Target, the UPF0122 protein LCABL_18170 of Lacticaseibacillus casei: MEIEKNYRMNSLFEFYGPLLTDKQHAYLALYYGDDYSLGEIATEFNVSRQAVYDNIRRTEASLEEYEKKLHLFANYQAQNEAVDTLVSYARTHYPDDKALSTLLERVADQTAK

Starting binder, a 119-residue nanobody: EVQLLESGGGEVQPGGSLRLSCAASGFTFGTLYMSWYRQAPGKQREWVSVITNEGNTVYAESVKGRFTISRDNAKNTLYLQMSSLRAEDTAVYYCAKTVLFGGKFRIYWGQGTLVTVKP

Co-folded model of the target and the binder:
């Protein structure tokens, strides 16, 4: 049995990790972060491969539900786009304003993090 | 200064109900997501529920259908209506302010209120 990895899940895991149980968090961290197989996780926690598979599938569904209702990832992407637009405008119209450039770099750094 | 003051905890029989309150101050309450967390003895703190500034709610699977989160923005107060309480719901319950900072979920905690469900 196999779960196709989804790069979107890495982002959702980063945003919604605080909403996961310790077990959910541990399984996803091993699976997506450390590239453990389902079998390796099952051995580590002394459970069946099916139990690991079921937990990860339910956790992924929960992450999508959280995003559908809370929009943290979508809002982050929209904020980054807005900051990029603002930076581009400032560089075009106020290229010699070092103070403005410094302030925008601070905003962009905090937003991207 | 951000302050979150929980109240309404106490002892209750299995199957009973309680309503927790959290009085918030020191920030613009109506624009933020608010959450409840709980910590049972000997366990790590776990998420219970979140409510958005627009009133959308999400619940942990263990409490879905039994707990209702709500907010009263005029009173800067967050609520958790708990029903069909079970022994495993025994925990200190924490009100939490949820802030998105640099794309990360940051949580500011109250002091907690104890809920004990008798065996």
């Amino acid at each position: 049995m196999e779960i196709e990895k989804n790069y979107r899940m890495n982002s959702l895991f980063e945003f919604y990790g605080p909403l996961l149980t310790d077990k959910q968090h541990a399984y996803l961290a091993l699976y997506y972060g450390d590239d453990y197989s389902l079998g390796e996780i099952a051995t580590e926690f002394n459970v069946s491969r099916q139990a690991v598979y079921d937990n990860i599938r339910r956790t992924e569904a929960s992450l999508e539900e959280y995003e559908k209702k809370l929009h943290l990832f979508a809002n982050y992407q929209a904020q980054n786009e807005a900051v990029d637009t603002l930076v581009s405008y400032a560089r075009t119209h106020y290229p010699d304003d070092k103070a403005l450039s410094t302030l925008l770099e601070r905003v962009a750094d905090q937003t991207a993090k | 200064e951000v302050q979150l003051l929980e109240s309404g905890g106490g002892e209750v029989q299995p199957g009973g109900s309680l309503r927790l309150s959290c009085a918030a101050s020191g920030f613009t309450f109506g624009t933020l997501y608010m959450s409840w967390y709980r910590q049972a003895p000997g366990k790590q703190r776990e998420w219970v529920s979140v409510i958005t500034n627009e009133g959308n709610t999400v619940y942990a699977e263990s409490v879905k259908g039994r707990f209702t989160i709500s907010r009263d923005n005029a009173k800067n107060t967050l609520y958790l209506q708990m029903s069909s309480l079970r022994a495993e719901d025994t925990a200190v319950y924490y009100c939490a302010k949820t802030v998105l900072f640099g794309g990360k979920f940051r949580i500011y905690w109250g002091q907690g209120t104890l809920v004990t469900v008798k065996p």

The site was a largely helical surface, where the target's Phe15, Pro18, Leu19, Tyr66, Leu70 and Leu72 offered hydrophobic side chains alongside charged ones such as Glu14 and Lys69. At the start, the binder's Tyr33, Trp47, Val50 and Val58 covered the region around target Tyr66 and Leu70, while Leu100 and Phe105 in its CDR3 loop met target Phe15 and Pro18, respectively. Residues are numbered sequentially along each chain, not by an antibody scheme.

Binding was never measured, and every structure and outcome here was computed by a predictive model.

## Mutant 1: G103I/F105L

The G103I/F105L mutant was set against the parent sequence, meaning the best design so far, and its predicted binding was indistinguishable. In CDR3, Ile103 rested against target Phe15, Tyr76 and Lys113, which glycine had only grazed. Leu105 kept target Pro18 but lost the phenylalanine's contacts with Leu19 and Leu72. The gain and loss may have cancelled, and neither edit was kept.

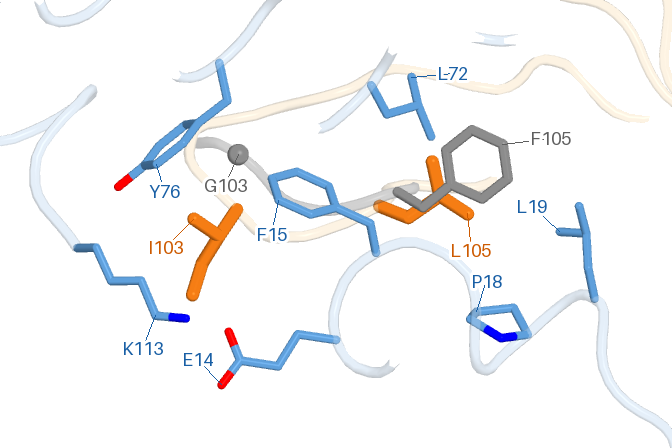
G103I/F105L near target Phe15, Pro18, Leu19 and Tyr76, with old side chains in gray, new ones in orange and target residues in blue. Only one of the repeated predictions is pictured each time, with dashes for its possible hydrogen bonds; a bond that most other predictions lack is treated as absent in the text.

## Mutant 2: K104E

With K104E, binding held steady, per the model. This CDR3 residue only brushed target Lys113 whichever charge it carried, which may explain why the reversal mattered so little. Binder Gly102 and Gly103 gained backbone hydrogen bonds to the target's C-terminal end, while binder Trp47 lost target Tyr66. The parent sequence stayed.

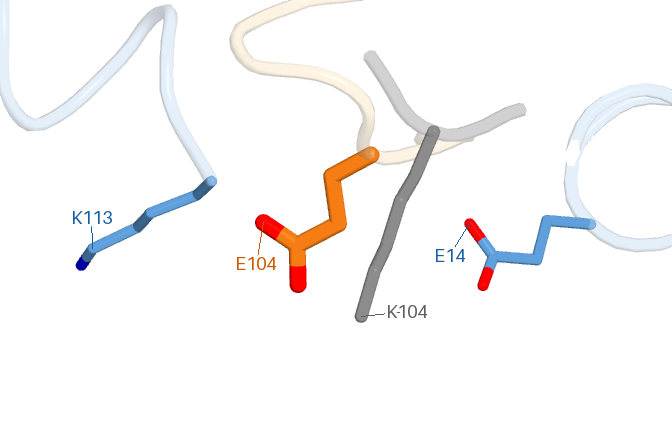
K104E beside target Glu14 and Lys113.

## Mutant 3: V58L/F105R

The modelled interaction suffered badly with V58L/F105R. In the parent sequence, Val58 of CDR2 lay against target Tyr66, Lys69 and Leu70, and Phe105 against target Pro18, Leu19 and Leu72. The mutant could not be placed reliably, so its contacts were unknown. A charged arginine may have been ill suited to that nonpolar patch, but the two edits were not separated, and the pair was dropped.

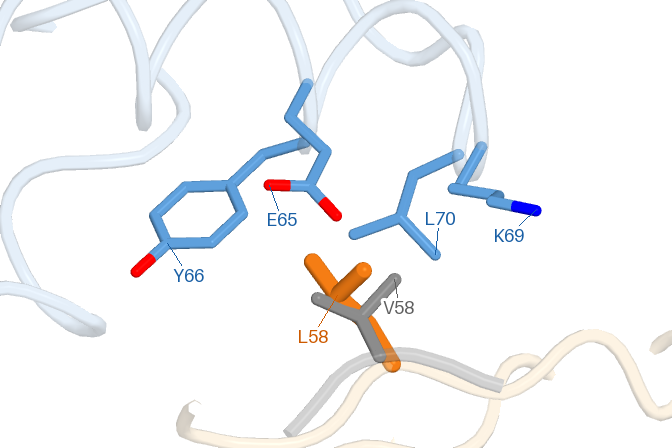
V58L with target Glu65, Tyr66, Lys69 and Leu70.

## Mutant 4: F29Y

Predicted affinity for F29Y showed a large improvement over the parent sequence. In CDR1, Phe29 had made no lasting contact, and Tyr29 only skimmed target Gln110, too little to explain the gain directly.

The whole binder shifted, however. Its Leu32 met target Phe15, its Trp47 formed a hydrogen bond to the backbone of target Leu19, and its Asn56 settled against target Leu70, which binder Tyr33 and Val50 released. The benefit probably came from this new seating, although why an added hydroxyl favored it was unclear. F29Y was carried forward.

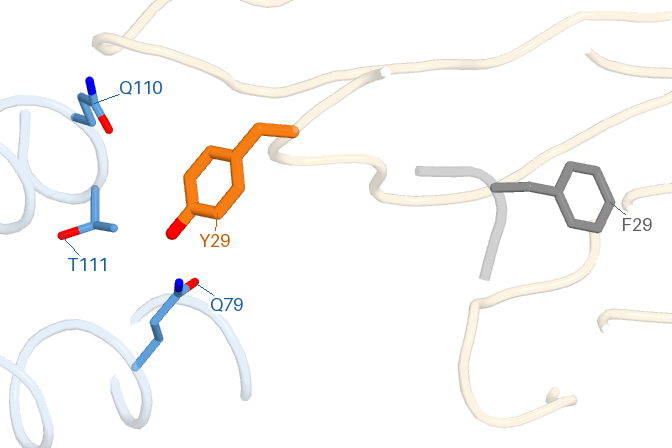
F29Y, with the old binder laid onto the new pose, near target Gln79, Gln110 and Thr111.

## Mutant 5: T52S

Per the model, T52S probably impaired recognition of the target. Thr52 in CDR2 had pressed against target Leu70, whereas serine, lacking the methyl group, hardly reached it. New contacts elsewhere, including hydrogen bonds from binder Gln44 to target Asp22 and binder Glu54 to target Asn75, did not compensate. The small hydrophobic contact appeared to matter, and threonine stayed.

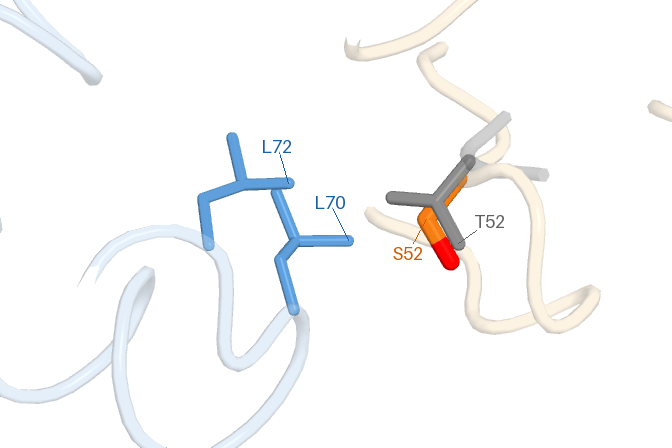
T52S next to target Leu70 and Leu72.

## Mutant 6: F105I

Compared with the parent sequence, F105I was predicted to bind about equally well. In the shifted pose, binder Phe105 touched target Glu14 and Phe15, and isoleucine kept only Glu14. Meanwhile binder Leu32 reached target Leu72 and binder Ile107 reached target Pro18, perhaps offsetting the loss. The ring seemed dispensable here, but the edit was not kept.

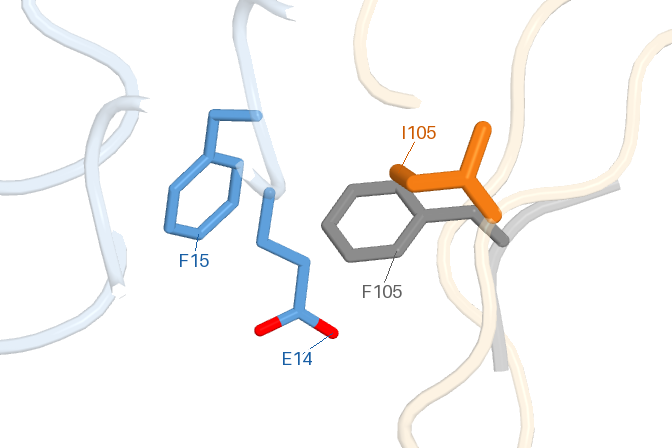
F105I beside target Glu14 and Phe15.

## Mutant 7: Y29F/K104S

When Y29F/K104S was tried, modelled binding dropped sharply. Binder residue 29 lost its faint touch on target Gln110, and residue 104 had no stable contact before or after. The pose moved again: binder Tyr33 and Val50 returned to target Leu70, and the contacts that binder Leu32, Trp47 and Asn56 had gained with F29Y vanished. This mirror image of mutant 4 pointed to the reversion as the likelier cause. Both edits were discarded.

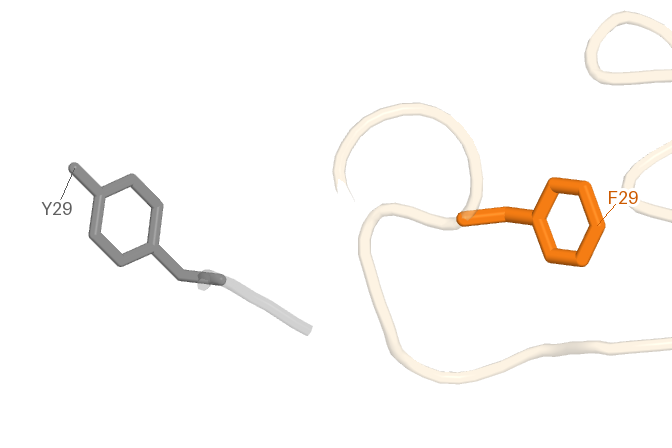
Y29F, with the old binder laid onto the new pose and no target residue near enough to draw.

## Mutant 8: Y29L/V58M

The computed interaction was essentially unaffected by Y29L/V58M. Binder Leu29 made no persistent contact, while the longer Met58 added target Tyr66 to the Lys69 and Leu70 that valine had touched. Binder Tyr33 and Tyr37 also gained hydrogen bonds to the target backbone. Tyrosine at 29 thus seemed replaceable by leucine, at least alongside Met58. The parent sequence was retained.

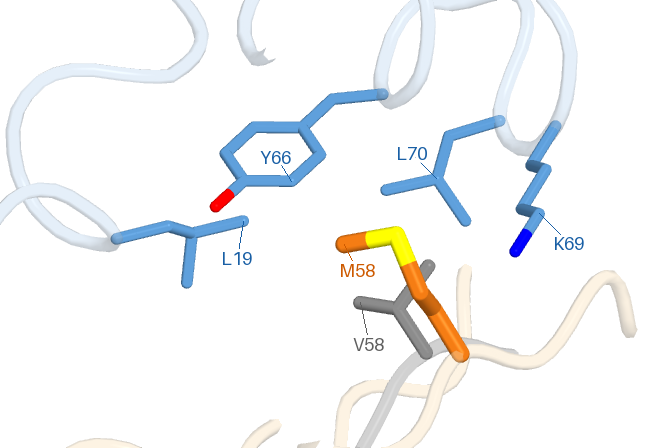
V58M among target Leu19, Tyr66, Lys69 and Leu70.

## Mutant 9: L100W/F101Y

For L100W/F101Y, expected affinity declined from that of the parent sequence. In CDR3, Leu100 had nestled against target Phe15 and Tyr76, but the bulkier tryptophan lay against target Lys113 instead. Tyr101 kept the phenylalanine's contact with target Gln110 and added a hydrogen bond to it. Leaving the aromatic pair may have cost more than that bond returned, though neither edit was tested alone. Both were rejected.

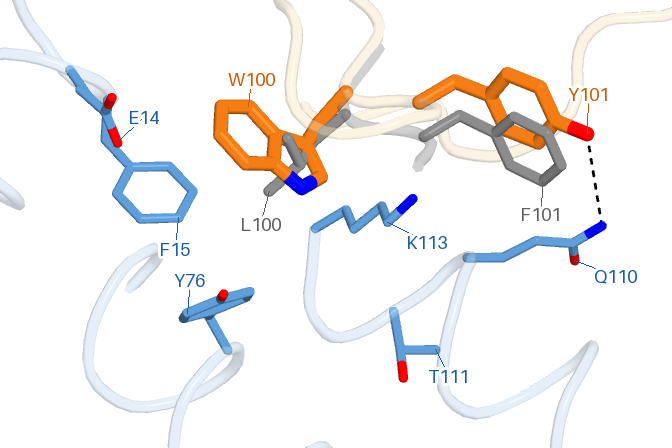
L100W/F101Y with target Phe15, Tyr76, Gln110 and Lys113.

## Mutant 10: V50F/F105W

According to the model, V50F/F105W probably weakened recognition. Phe50 in CDR2 added target Pro18 to valine's contact with Leu19. Trp105 left target Phe15, spread over Glu14, Gly17, Pro18 and His25, and hydrogen-bonded to the Glu14 backbone. Yet binder Leu100 lost target Tyr76, and binder Phe101 lost target Gln110. The larger rings may have won local contacts at the expense of the rest of CDR3, and they were not kept.

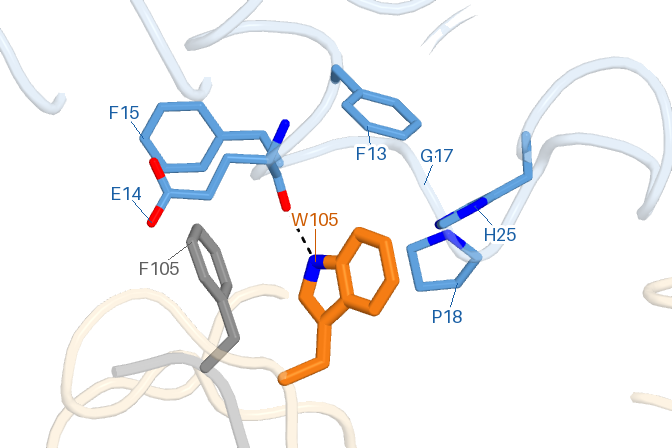
F105W near target Glu14, Phe15, Gly17, Pro18 and His25.

## Mutant 11: V58L/L100R

Set against the parent sequence, V58L/L100R was slightly superior in predicted binding. Binder Leu58 reached target Tyr66 while holding Lys69 and Leu70. Arg100 traded leucine's contacts with target Phe15 and Tyr76 for a salt bridge to target Glu14, and binder Asn56 gained a hydrogen bond to the backbone of target Leu70.

Fuller hydrophobic packing and charge pairing could both have helped, and both edits were carried forward. Leucine's acceptance here also cast suspicion on F105R in mutant 3, although the pose had since changed.

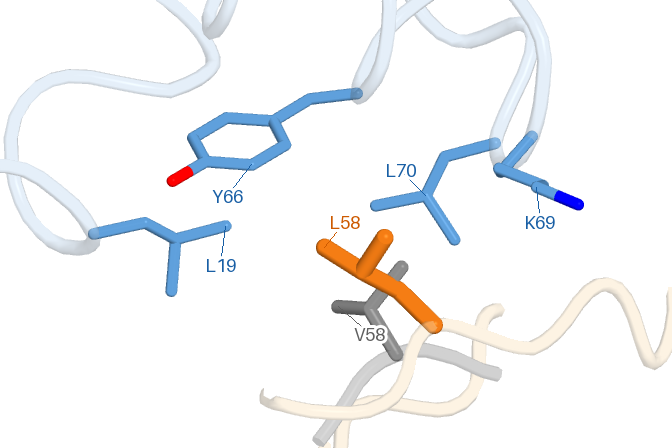
V58L among target Leu19, Tyr66, Lys69 and Leu70.

## Mutant 12: L32K/L58M

With L32K/L58M, binding rose slightly, per the model. In CDR1, Lys32 gave up leucine's contact with target Phe15, but binder Thr31 and Arg100 moved against that ring. Met58 touched the same target residues as leucine had, and binder Lys64 came near the like charge of target Lys69. The contacts did not clearly explain the small gain, though repacking around target Phe15 may have contributed. Both edits joined the parent sequence.

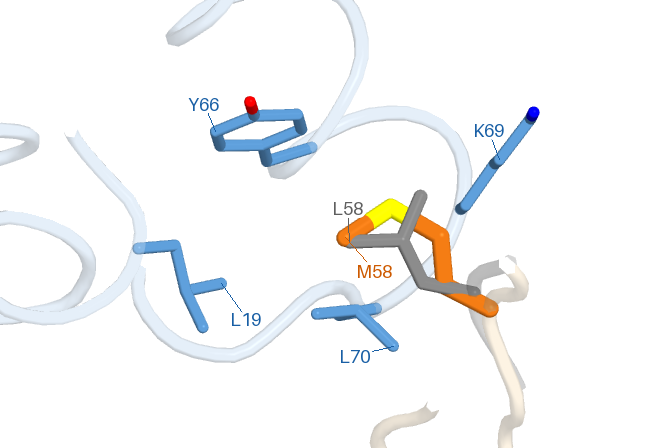
L58M with target Leu19, Tyr66, Lys69 and Leu70.

## Mutant 13: R100L

The predicted interaction suffered with R100L. Binder Arg100 had lain along target Glu14, Phe15 and Tyr76, forming a salt bridge with Glu14 and a hydrogen bond to the backbone of target Lys113. Leucine managed only a glancing contact with Phe15, and binder Thr31, Thr52 and Thr98 lost contacts too. This single edit showed arginine's value in this background, plausibly because it combines a long stem for packing with a charged tip. Arginine stayed.

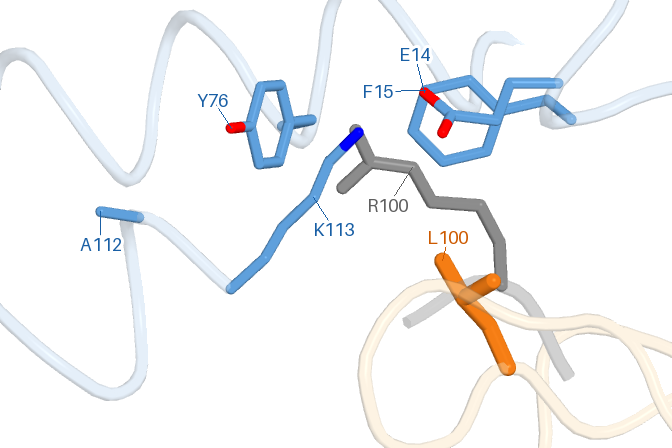
R100L near target Glu14, Phe15, Tyr76 and Lys113.

## Mutant 14: E54D/M58D

Computed affinity for E54D/M58D fell far below that of the parent sequence. In CDR2, Glu54 had only grazed target Asn75, whereas Met58 had covered target Tyr66, Lys69 and Leu70. No dependable pose emerged for the mutant. A short, charged aspartate at 58 would be costly to bury against that mostly nonpolar surface, making it the likelier cause, though E54D could not be excluded. Neither edit was kept.

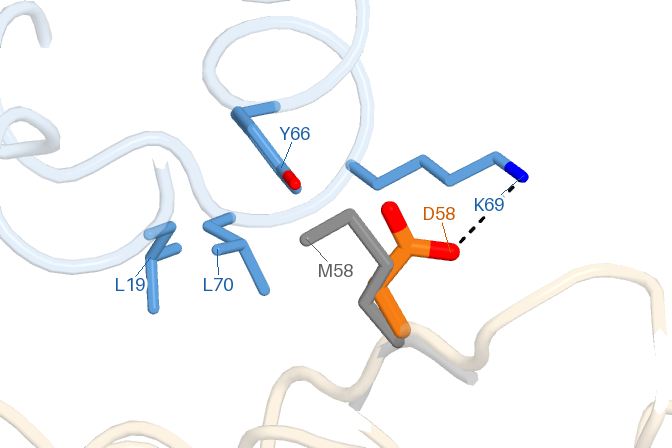
M58D with target Leu19, Tyr66, Lys69 and Leu70.

## The resulting design

The best design was mutant 12, which differed from the start by F29Y/L32K/V58M/L100R. It was predicted to bind far better than the starting nanobody, with a confidently modelled interface.

Its sequence: EVQLLESGGGEVQPGGSLRLSCAASGFTYGTKYMSWYRQAPGKQREWVSVITNEGNTMYAESVKGRFTISRDNAKNTLYLQMSSLRAEDTAVYYCAKTVRFGGKFRIYWGQGTLVTVKP

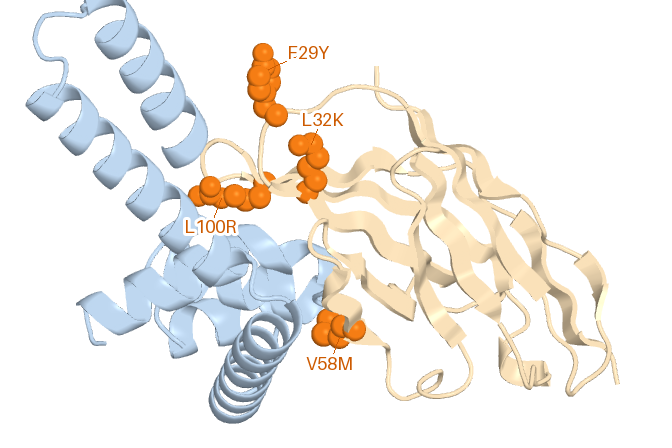
The whole final complex, with the target in pale blue, the binder in pale orange and the side chains that differ from the start as orange spheres.

## What this target wants

The predictions favored a binder that covered target Leu19, Tyr66, Leu70 and Leu72 using Trp47, Val50, Thr52 and a flexible hydrophobic residue at 58, either methionine or leucine. Hydrogen bonds from binder Tyr33, Tyr37, Trp47 and Asn56 to the target backbone accompanied this packing. In CDR3, they favored arginine at 100, paired with target Glu14 and lying against Phe15 and Tyr76, while position 105 tolerated phenylalanine or isoleucine. The largest gain came from tyrosine at binder position 29, apparently through the overall pose, and leucine served about as well there when paired with Met58.

The predictions argued against phenylalanine at 29, serine at 52 and a return to leucine at 100. They also disfavored the pairs that put a charge on a hydrophobic patch, as with Asp58 or Arg105, and those that introduced bulkier rings at 50 and 105 or at 100 and 101, even when those rings made new contacts.